Nanobody mutations against an alanine and proline rich membrane protein from the Mycobacterium simiae complex

Target sequence: MGLLAVATSSRQVFDAGSRYLSTKLAEQPATPPDLAAAIQKLANIYQQLAIDYLAEAPDSETNPLIRAGTDAHTTIEGLCK

Starting nanobody: QVQLQESGGGLVQPGGSLRLSCSASGSDFFLIGMGWYRQALGKQRELVANIRRSGSTNYIDSVKGRFTISRDNAKNMVYLQMNSLKPEDTAVYFCNAAALDFGGLFTLLTYWGQGTQVTVSS

Predicted starting complex, target first:
């Protein structure tokens, strides 16, 4: 991941992750609807995390989003089988 | 993938000091933050302190002024300096990390160490 090799902040890496997922989804119009929805959900979570880290939001706001991100990944893995 | 390894636990007298260390190793990851949790016998695991990649720290009230979390970015290390230890600090201390794993799926994961025992004799 070339962009992540230069990233120095959590905001930058989550922004990159959100953009990566959105771009991959747009490039793959035949993605099954349930998988596409799960990927969009993860991209939205990363966008919110990027905003929260930029705003220096407290752990009470970022921790639930981190958990939501790990849960969304589990959903995506299950749909890719 | 990230592996966490703790060290520095042990037996200490009240008022004494210990320094816990945790190393994060592996490939294809970006650390979001690291921290320390503890679990006393018969109790739920609780946050002690965490430090973000930015250097921003957070502590629970019972350890403020006594414990200091720090990190060494070049070594992927986090430390917990514990001063003025009390019997109620006795617990297993766990290193924790949140990381973005980009080895194929751009995955946000949390990782735990195996824990290191801290015992403060009364």
């Amino acid at each position: 991941m070339g962009l992540l090799a230069v990233a120095t902040s959590s905001r930058q890496v989550f922004d990159a992750g959100s953009r990566y997922l959105s771009t991959k989804l747009a490039e793959q119009p035949a993605t099954p609807p349930d998988l596409a929805a799960a990927i969009q959900k993860l991209a939205n979570i990363y966008q919110q995390l990027a905003i929260d880290y930029l705003a220096e939001a407290p752990d009470s706001e970022t921790n639930p989003l981190i958990r939501a991100g790990t849960d969304a990944h589990t959903t995506i893995e299950g749909l890719c089988k | 993938q990230v592996q966490l390894q703790e060290s520095g636990g042990g037996l200490v007298q009240p008022g004494g000091s210990l320094r816990l260390s945790c190393s994060a190793s592996g490939s294809d990851f970006f650390l979001i933050g690291m921290g320390w949790y503890r679990q006393a016998l018969g109790k739920q695991r609780e946050l002690v302190a965490n430090i973000r990649r930015s250097g921003s720290t957070n502590y629970i009230d019972s350890v403020k002024g006594r414990f200091t979390i720090s990190r060494d970015n070049a070594k992927n290390m986090v430390y917990l300096q514990m001063n003025s230890l009390k019997p109620e600090d006795t617990a297993v201390y766990f290193c924790n990390a949140a990381a973005l794993d980009f080895g194929g799926l751009f995955t946000l994961l949390t990782y735990w160490g195996q824990g290191t025992q801290v015992t403060v004799s009364s």

The site was mostly helical, with a nonpolar face around target V13, F14, Y46 and I66, flanked by loops at T8–S9 and E56–P58. The nanobody covered that face with I32 from CDR1 and L100 and L108 from CDR3, while R52 in CDR2 formed a salt bridge with target D59. Numbering is sequential along each chain rather than by an antibody scheme, and every mutation was in the nanobody. All structures and outcomes were computed, and nothing was measured.

The first candidate changed F to V at position 30, R to N at 53 and T to Y at 110. For this variant, predicted binding weakened. F30 had lain against target A7, S9 and V13, while the other two residues only grazed the surface. The model could not place the variant reliably, leaving the cause open.

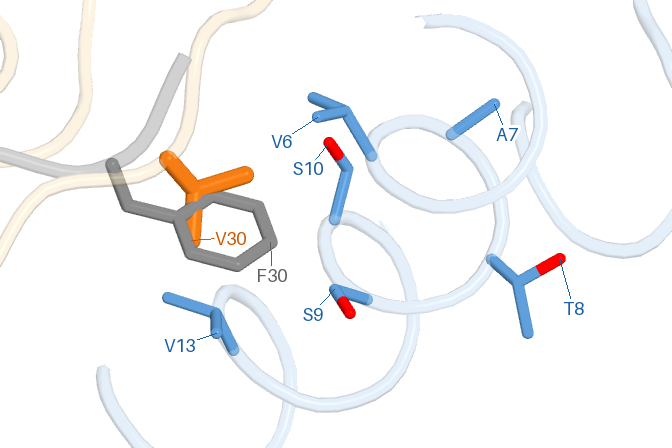
F to V at position 30 near target A7, S9 and V13, with the old side chain gray, the new one orange and target residues blue. These views use one predicted model apiece and draw its polar contacts as dashes; the text counts only contacts that most of the models share.

With F to K at position 106 and L to M at 108, the binder was predicted to hold the target less tightly. In CDR3, F106 had covered target L4, A16, G17 and Y20, and L108 had rested against F14, Y46 and I66. No dependable pose emerged, but a charged lysine plausibly suited this largely nonpolar surface poorly.

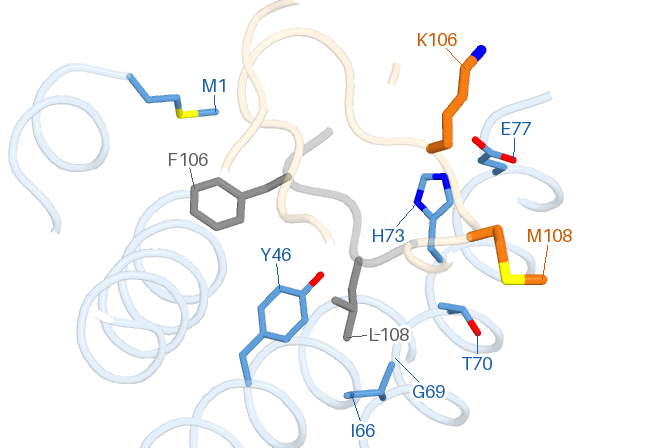
F to K at position 106 and L to M at 108, laid onto the earlier pose, with target Y46, I66 and H73.

Next came F to I at both positions 30 and 102. The computed call was worse. The rings had touched the target's N-terminal stretch, F30 around V13 and F102 at L4. Isoleucine kept their nonpolar character in a smaller, branched shape, but the docking was too uncertain to implicate either change.

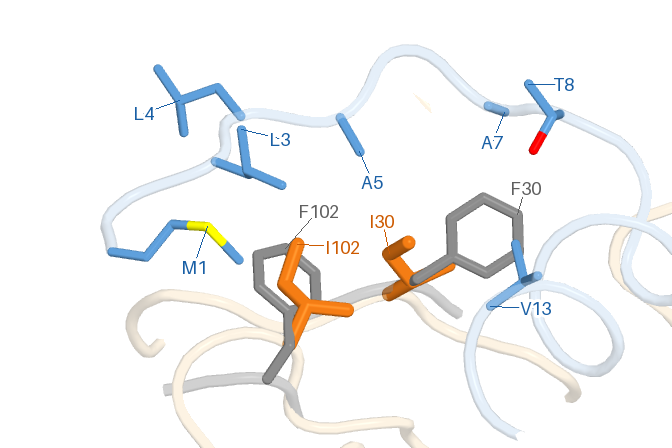
F to I at positions 30 and 102, with target L4, A7 and V13.

For the candidate with S to R at position 56 and L to V at 100, predicted binding strength grew greatly. S56 had made no lasting contact, whereas R56 reached target E56 and hydrogen bonded to its backbone. Binder R52 gained a salt bridge to that glutamate, and S54 a hydrogen bond. In CDR3, V100 touched only target V13, where leucine had also met F14 and Y46. A better-anchored CDR2, a less crowded center or both could explain the gain. This became the current lead.

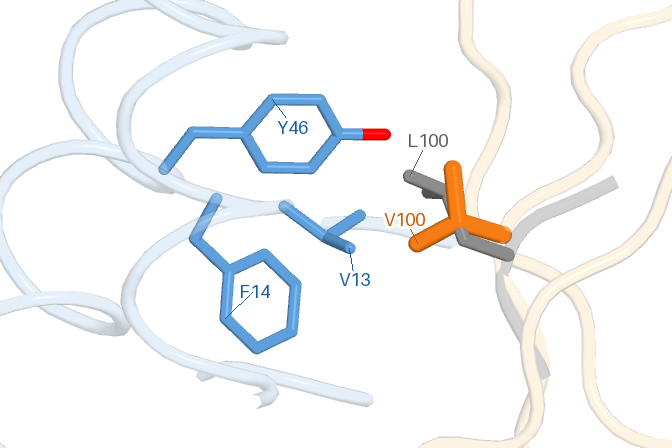
L to V at position 100, with target V13, F14 and Y46.

With F to Y at position 106 and L to Q at 108, the modelled binder held on far less tightly. Both mutations added polar groups where the lead met target Y20, F14 and I66 through hydrocarbon side chains. Burying such groups without partners is costly, a possible explanation that could not be checked without a trustworthy pose.

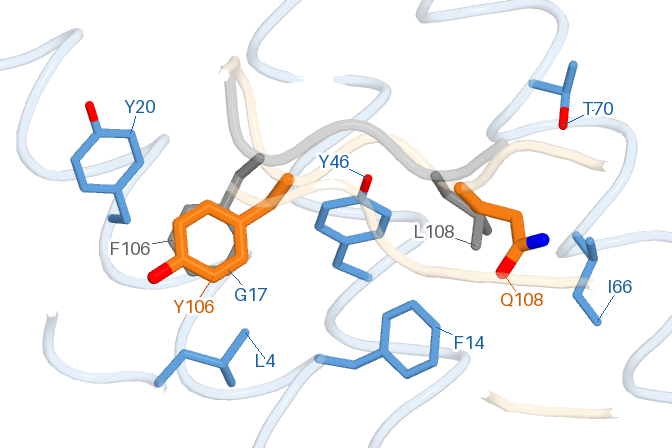
F to Y at position 106 and L to Q at 108, with target F14, Y20, Y46 and I66.

I to N at position 32 was paired with F to W at 102, and the prediction was far worse. I32 had nestled against target S10, F14 and Y53, and F102 against L4. The variant had no convincing placement. An amide may have suited the aromatic neighbors poorly, or tryptophan may have been too bulky.

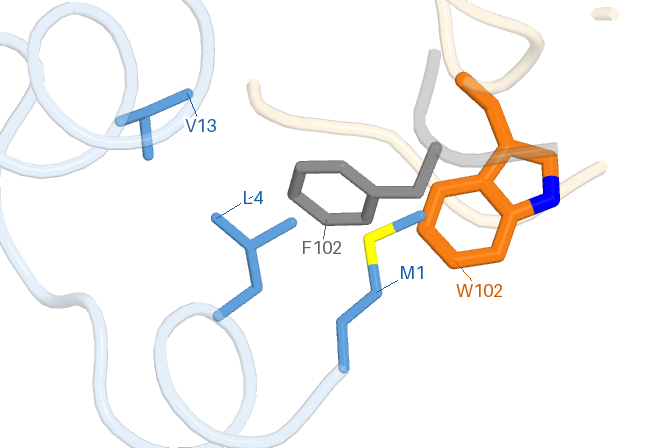
F to W at position 102, laid onto the earlier pose, with target M1, L4 and V13.

For L to I at position 31 with R back to S at 56, the expected strength of binding shrank. L31 had merely brushed target S10, and I31 made no steady contact. Serine lost its hold on target E56, and the links from binder R52 and S54 to that glutamate went too, although V100 picked up target F14. This suggested that R56 helped organize its neighbors around the loop.

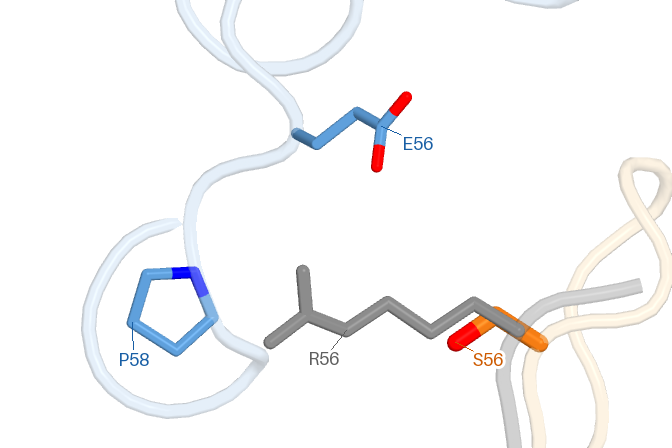
R to S at position 56, with target E56 and P58.

With T to R at position 107 and T to Y at 110, the binder was predicted to grip more tightly. R107 kept threonine's contact with target H73 and was long enough to add a salt bridge with E77. Y110 settled onto target I66 and T70, which threonine had only skimmed. The backbones of binder F106 and L108 gained hydrogen bonds to H73, while L109 left it. Both new side chains plausibly contributed, and the pair entered the current lead.

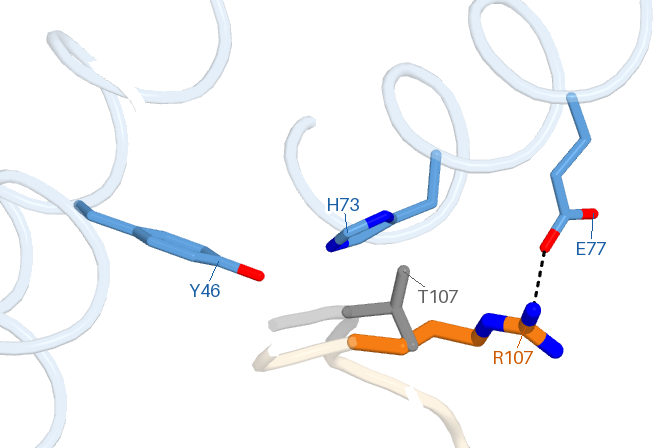
T to R at position 107, with target Y46, H73 and E77.

R to T at position 52 and L to P at 105 drew a computed call of far worse. R52 had bridged target E56 and D59, lain against Y53 and hydrogen bonded to T62 and the A57 backbone. Threonine lacked the reach and charge for this role. Proline, replacing a leucine that touched target Y20, could also have distorted CDR3. No reliable complex was available to separate these possibilities.

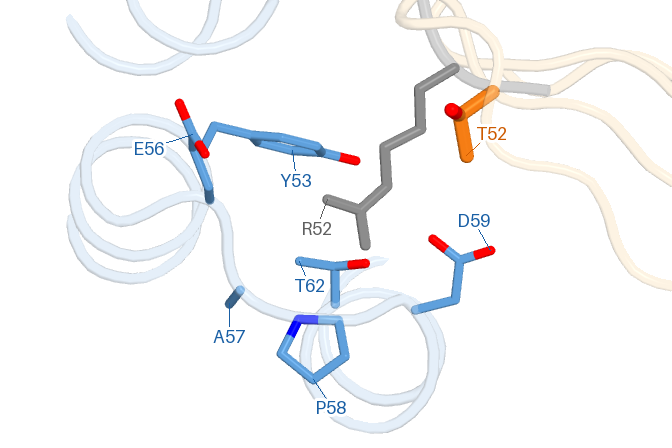
R to T at position 52, with target Y53, E56, A57 and D59.

For R to K at both positions 56 and 107, predicted binding strength persisted at about the same level. K56 kept the hydrogen bond to the target E56 backbone, and K107 kept both the H73 contact and the E77 salt bridge. A long, positive side chain apparently sufficed at each site. The lead retained its arginines.

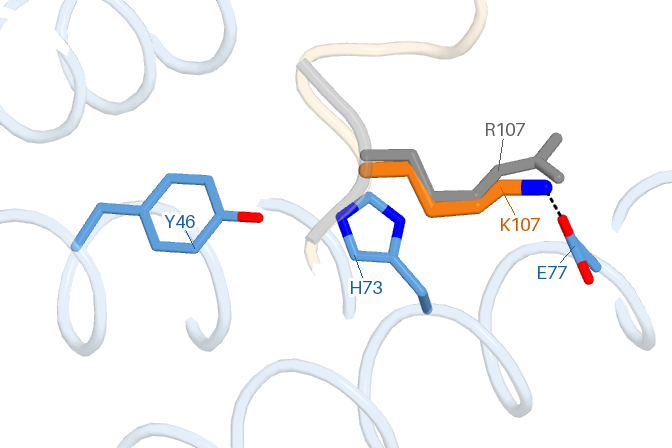
R to K at position 107, with target Y46, H73 and E77.

With R to D at position 52 and R to H at 107, the binder appeared far weaker in the model. Aspartate put negative charge where arginine had paired with target E56 and D59, and the shorter, mostly neutral histidine was a poor prospective partner for E77. Repulsion and lost salt bridges were likely causes, though the pose itself was unresolved.

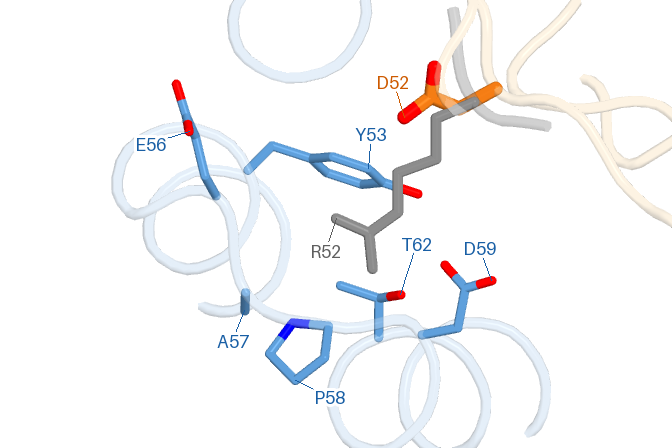
R to D at position 52, with target Y53, E56 and D59.

V to F at position 100 came with R to Y at 107, and the predicted verdict was far worse. Y107 stayed against target H73 but lost the E77 salt bridge. F100 extended from target V13 to F14 and Y46, much as leucine once had, while binder F30 lost target S10, F102 lost V13 and F106 lost its backbone bond to H73. The ring may have crowded its neighbors, adding to the cost of the missing charge.

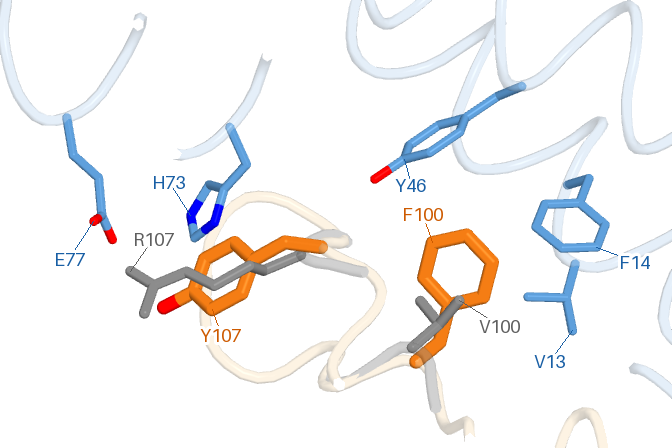
V to F at position 100 and R to Y at 107, with target V13, F14, Y46, H73 and E77.

For R to Y at position 56 with F to V at 106, computed binding strength fell. Y56 leaned on target E56 without the backbone hydrogen bond. V106 touched target G17, Y20 and Y46 but gave up A16 and the backbone bond to H73, and binder F102 shifted from target V13 to M1. Either the lost hydrogen bonds or the smaller nonpolar cover could have mattered.

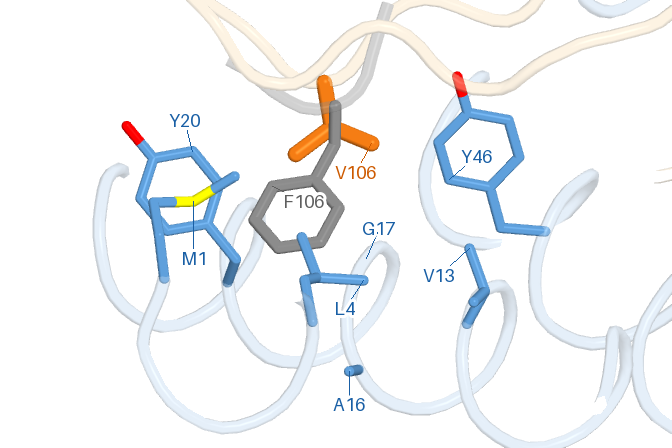
F to V at position 106, with target A16, G17, Y20 and Y46.

With F to V at position 30 and A to L at 98, the binder was expected to bind more tightly. L98 reached target I66, a nonpolar partner that alanine had not engaged. V30 kept only V13 of the ring's contacts, and binder F102 lost V13, but I32 gained it and R53 bonded to the target T8 backbone. Valine at 30 had appeared in the weaker first candidate, so its effect either depended on context or was outweighed by the accompanying changes. This became the current lead.

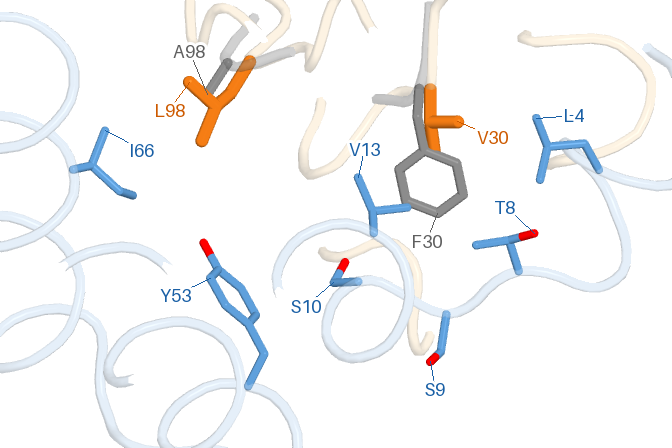
F to V at position 30 and A to L at 98, with target T8, S10, V13 and I66.

G to S at position 33, R to Q at 53 and L to G at 109 together received a computed call of better. R53 had hydrogen bonded to the backbone of target A5 and T8. Q53 kept T8 and the contact with S9, and exchanged A5 for bonds to both the backbone and side chain of S10. An amide, able to donate and accept hydrogen bonds, plausibly suited this hydroxyl-rich stretch. S33 made no steady contact and G109 only grazed target T70, so contacts did not explain any part they played. All three joined the current lead.

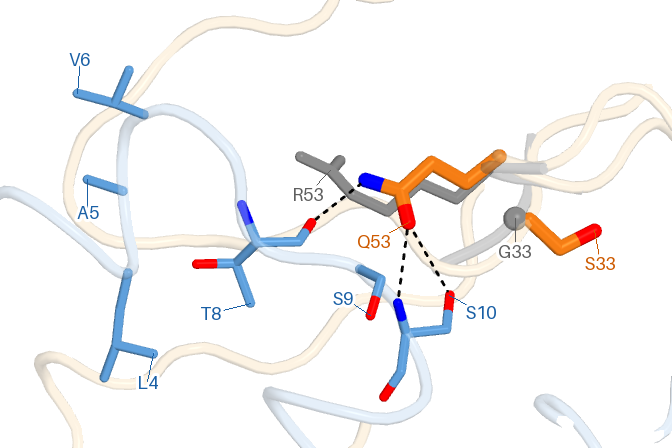
R to Q at position 53 and G to S at 33, with target A5, T8, S9 and S10.

For Q to S at position 53, S to G at 54 and Y to L at 110, predicted binding strength shrank sharply. S53 kept only a hydrogen bond to target S10, G54 had no hydroxyl to offer target E56, and L110 no longer reached I66. Binder R52 also lost its E56 salt bridge. Shortening these side chains seemed to loosen several edges of the interface at once.

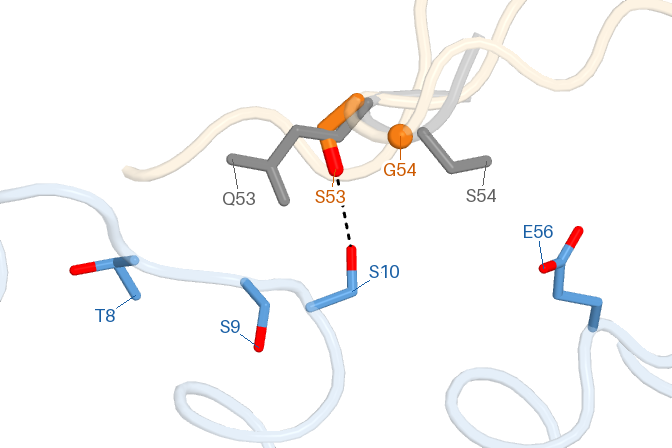
Q to S at position 53 and S to G at 54, with target T8, S9, S10 and E56.

With V to L at position 30, L to F at 105 and F to K at 106, the binder was predicted to bind far less tightly. K106 preserved the backbone bond to target Y46 but lost all of the ring's packing against V13, A16, G17 and Y20. L30 kept V13 but lost T8, and F105 only brushed Y20, where leucine had sat firmly. The uncovered helix face was a likely cause, though it was not tested alone.

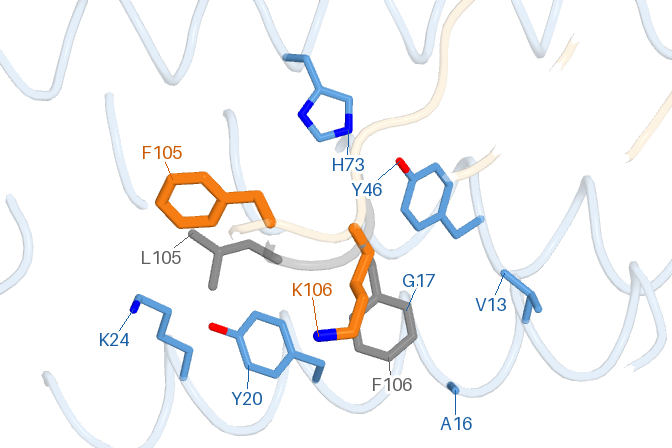
F to K at position 106 and L to F at 105, with target V13, A16, G17 and Y20.

The best design overall was the lead that gained S33, Q53 and G109, also carrying V30, R56, L98, V100, R107 and Y110. It was predicted to bind far better than the starting nanobody, with a confidently modelled interface.

Final nanobody: QVQLQESGGGLVQPGGSLRLSCSASGSDFVLISMGWYRQALGKQRELVANIRQSGRTNYIDSVKGRFTISRDNAKNMVYLQMNSLKPEDTAVYFCNALAVDFGGLFRLGYYWGQGTQVTVSS

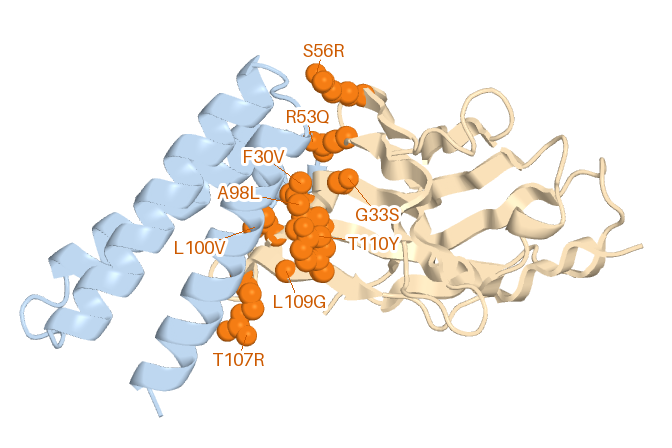
The final complex, with the target pale blue, the nanobody pale orange and side chains that differ from the start as orange spheres.

The predictions favored a nonpolar center with well-matched polar edges, although mutations always came in groups and individual roles remained inferences. At the center, they favored binder I32 and L108 against target F14, a compact V100 at V13 and F14, L105 at Y20, the F106 ring across A16, G17 and Y20, and L98 and Y110 at I66. At the edges, they favored R52 between target E56 and D59, a hydroxyl at binder position 54 for E56, Q53 along T8 to S10, and arginine or lysine at binder positions 56 and 107, facing the E56 backbone and E77 respectively. They argued against polar or charged side chains at 32, 106 and 108, a bulky ring at 100, shortening 53 and 54, and removing positive charge from 52, 56 or 107.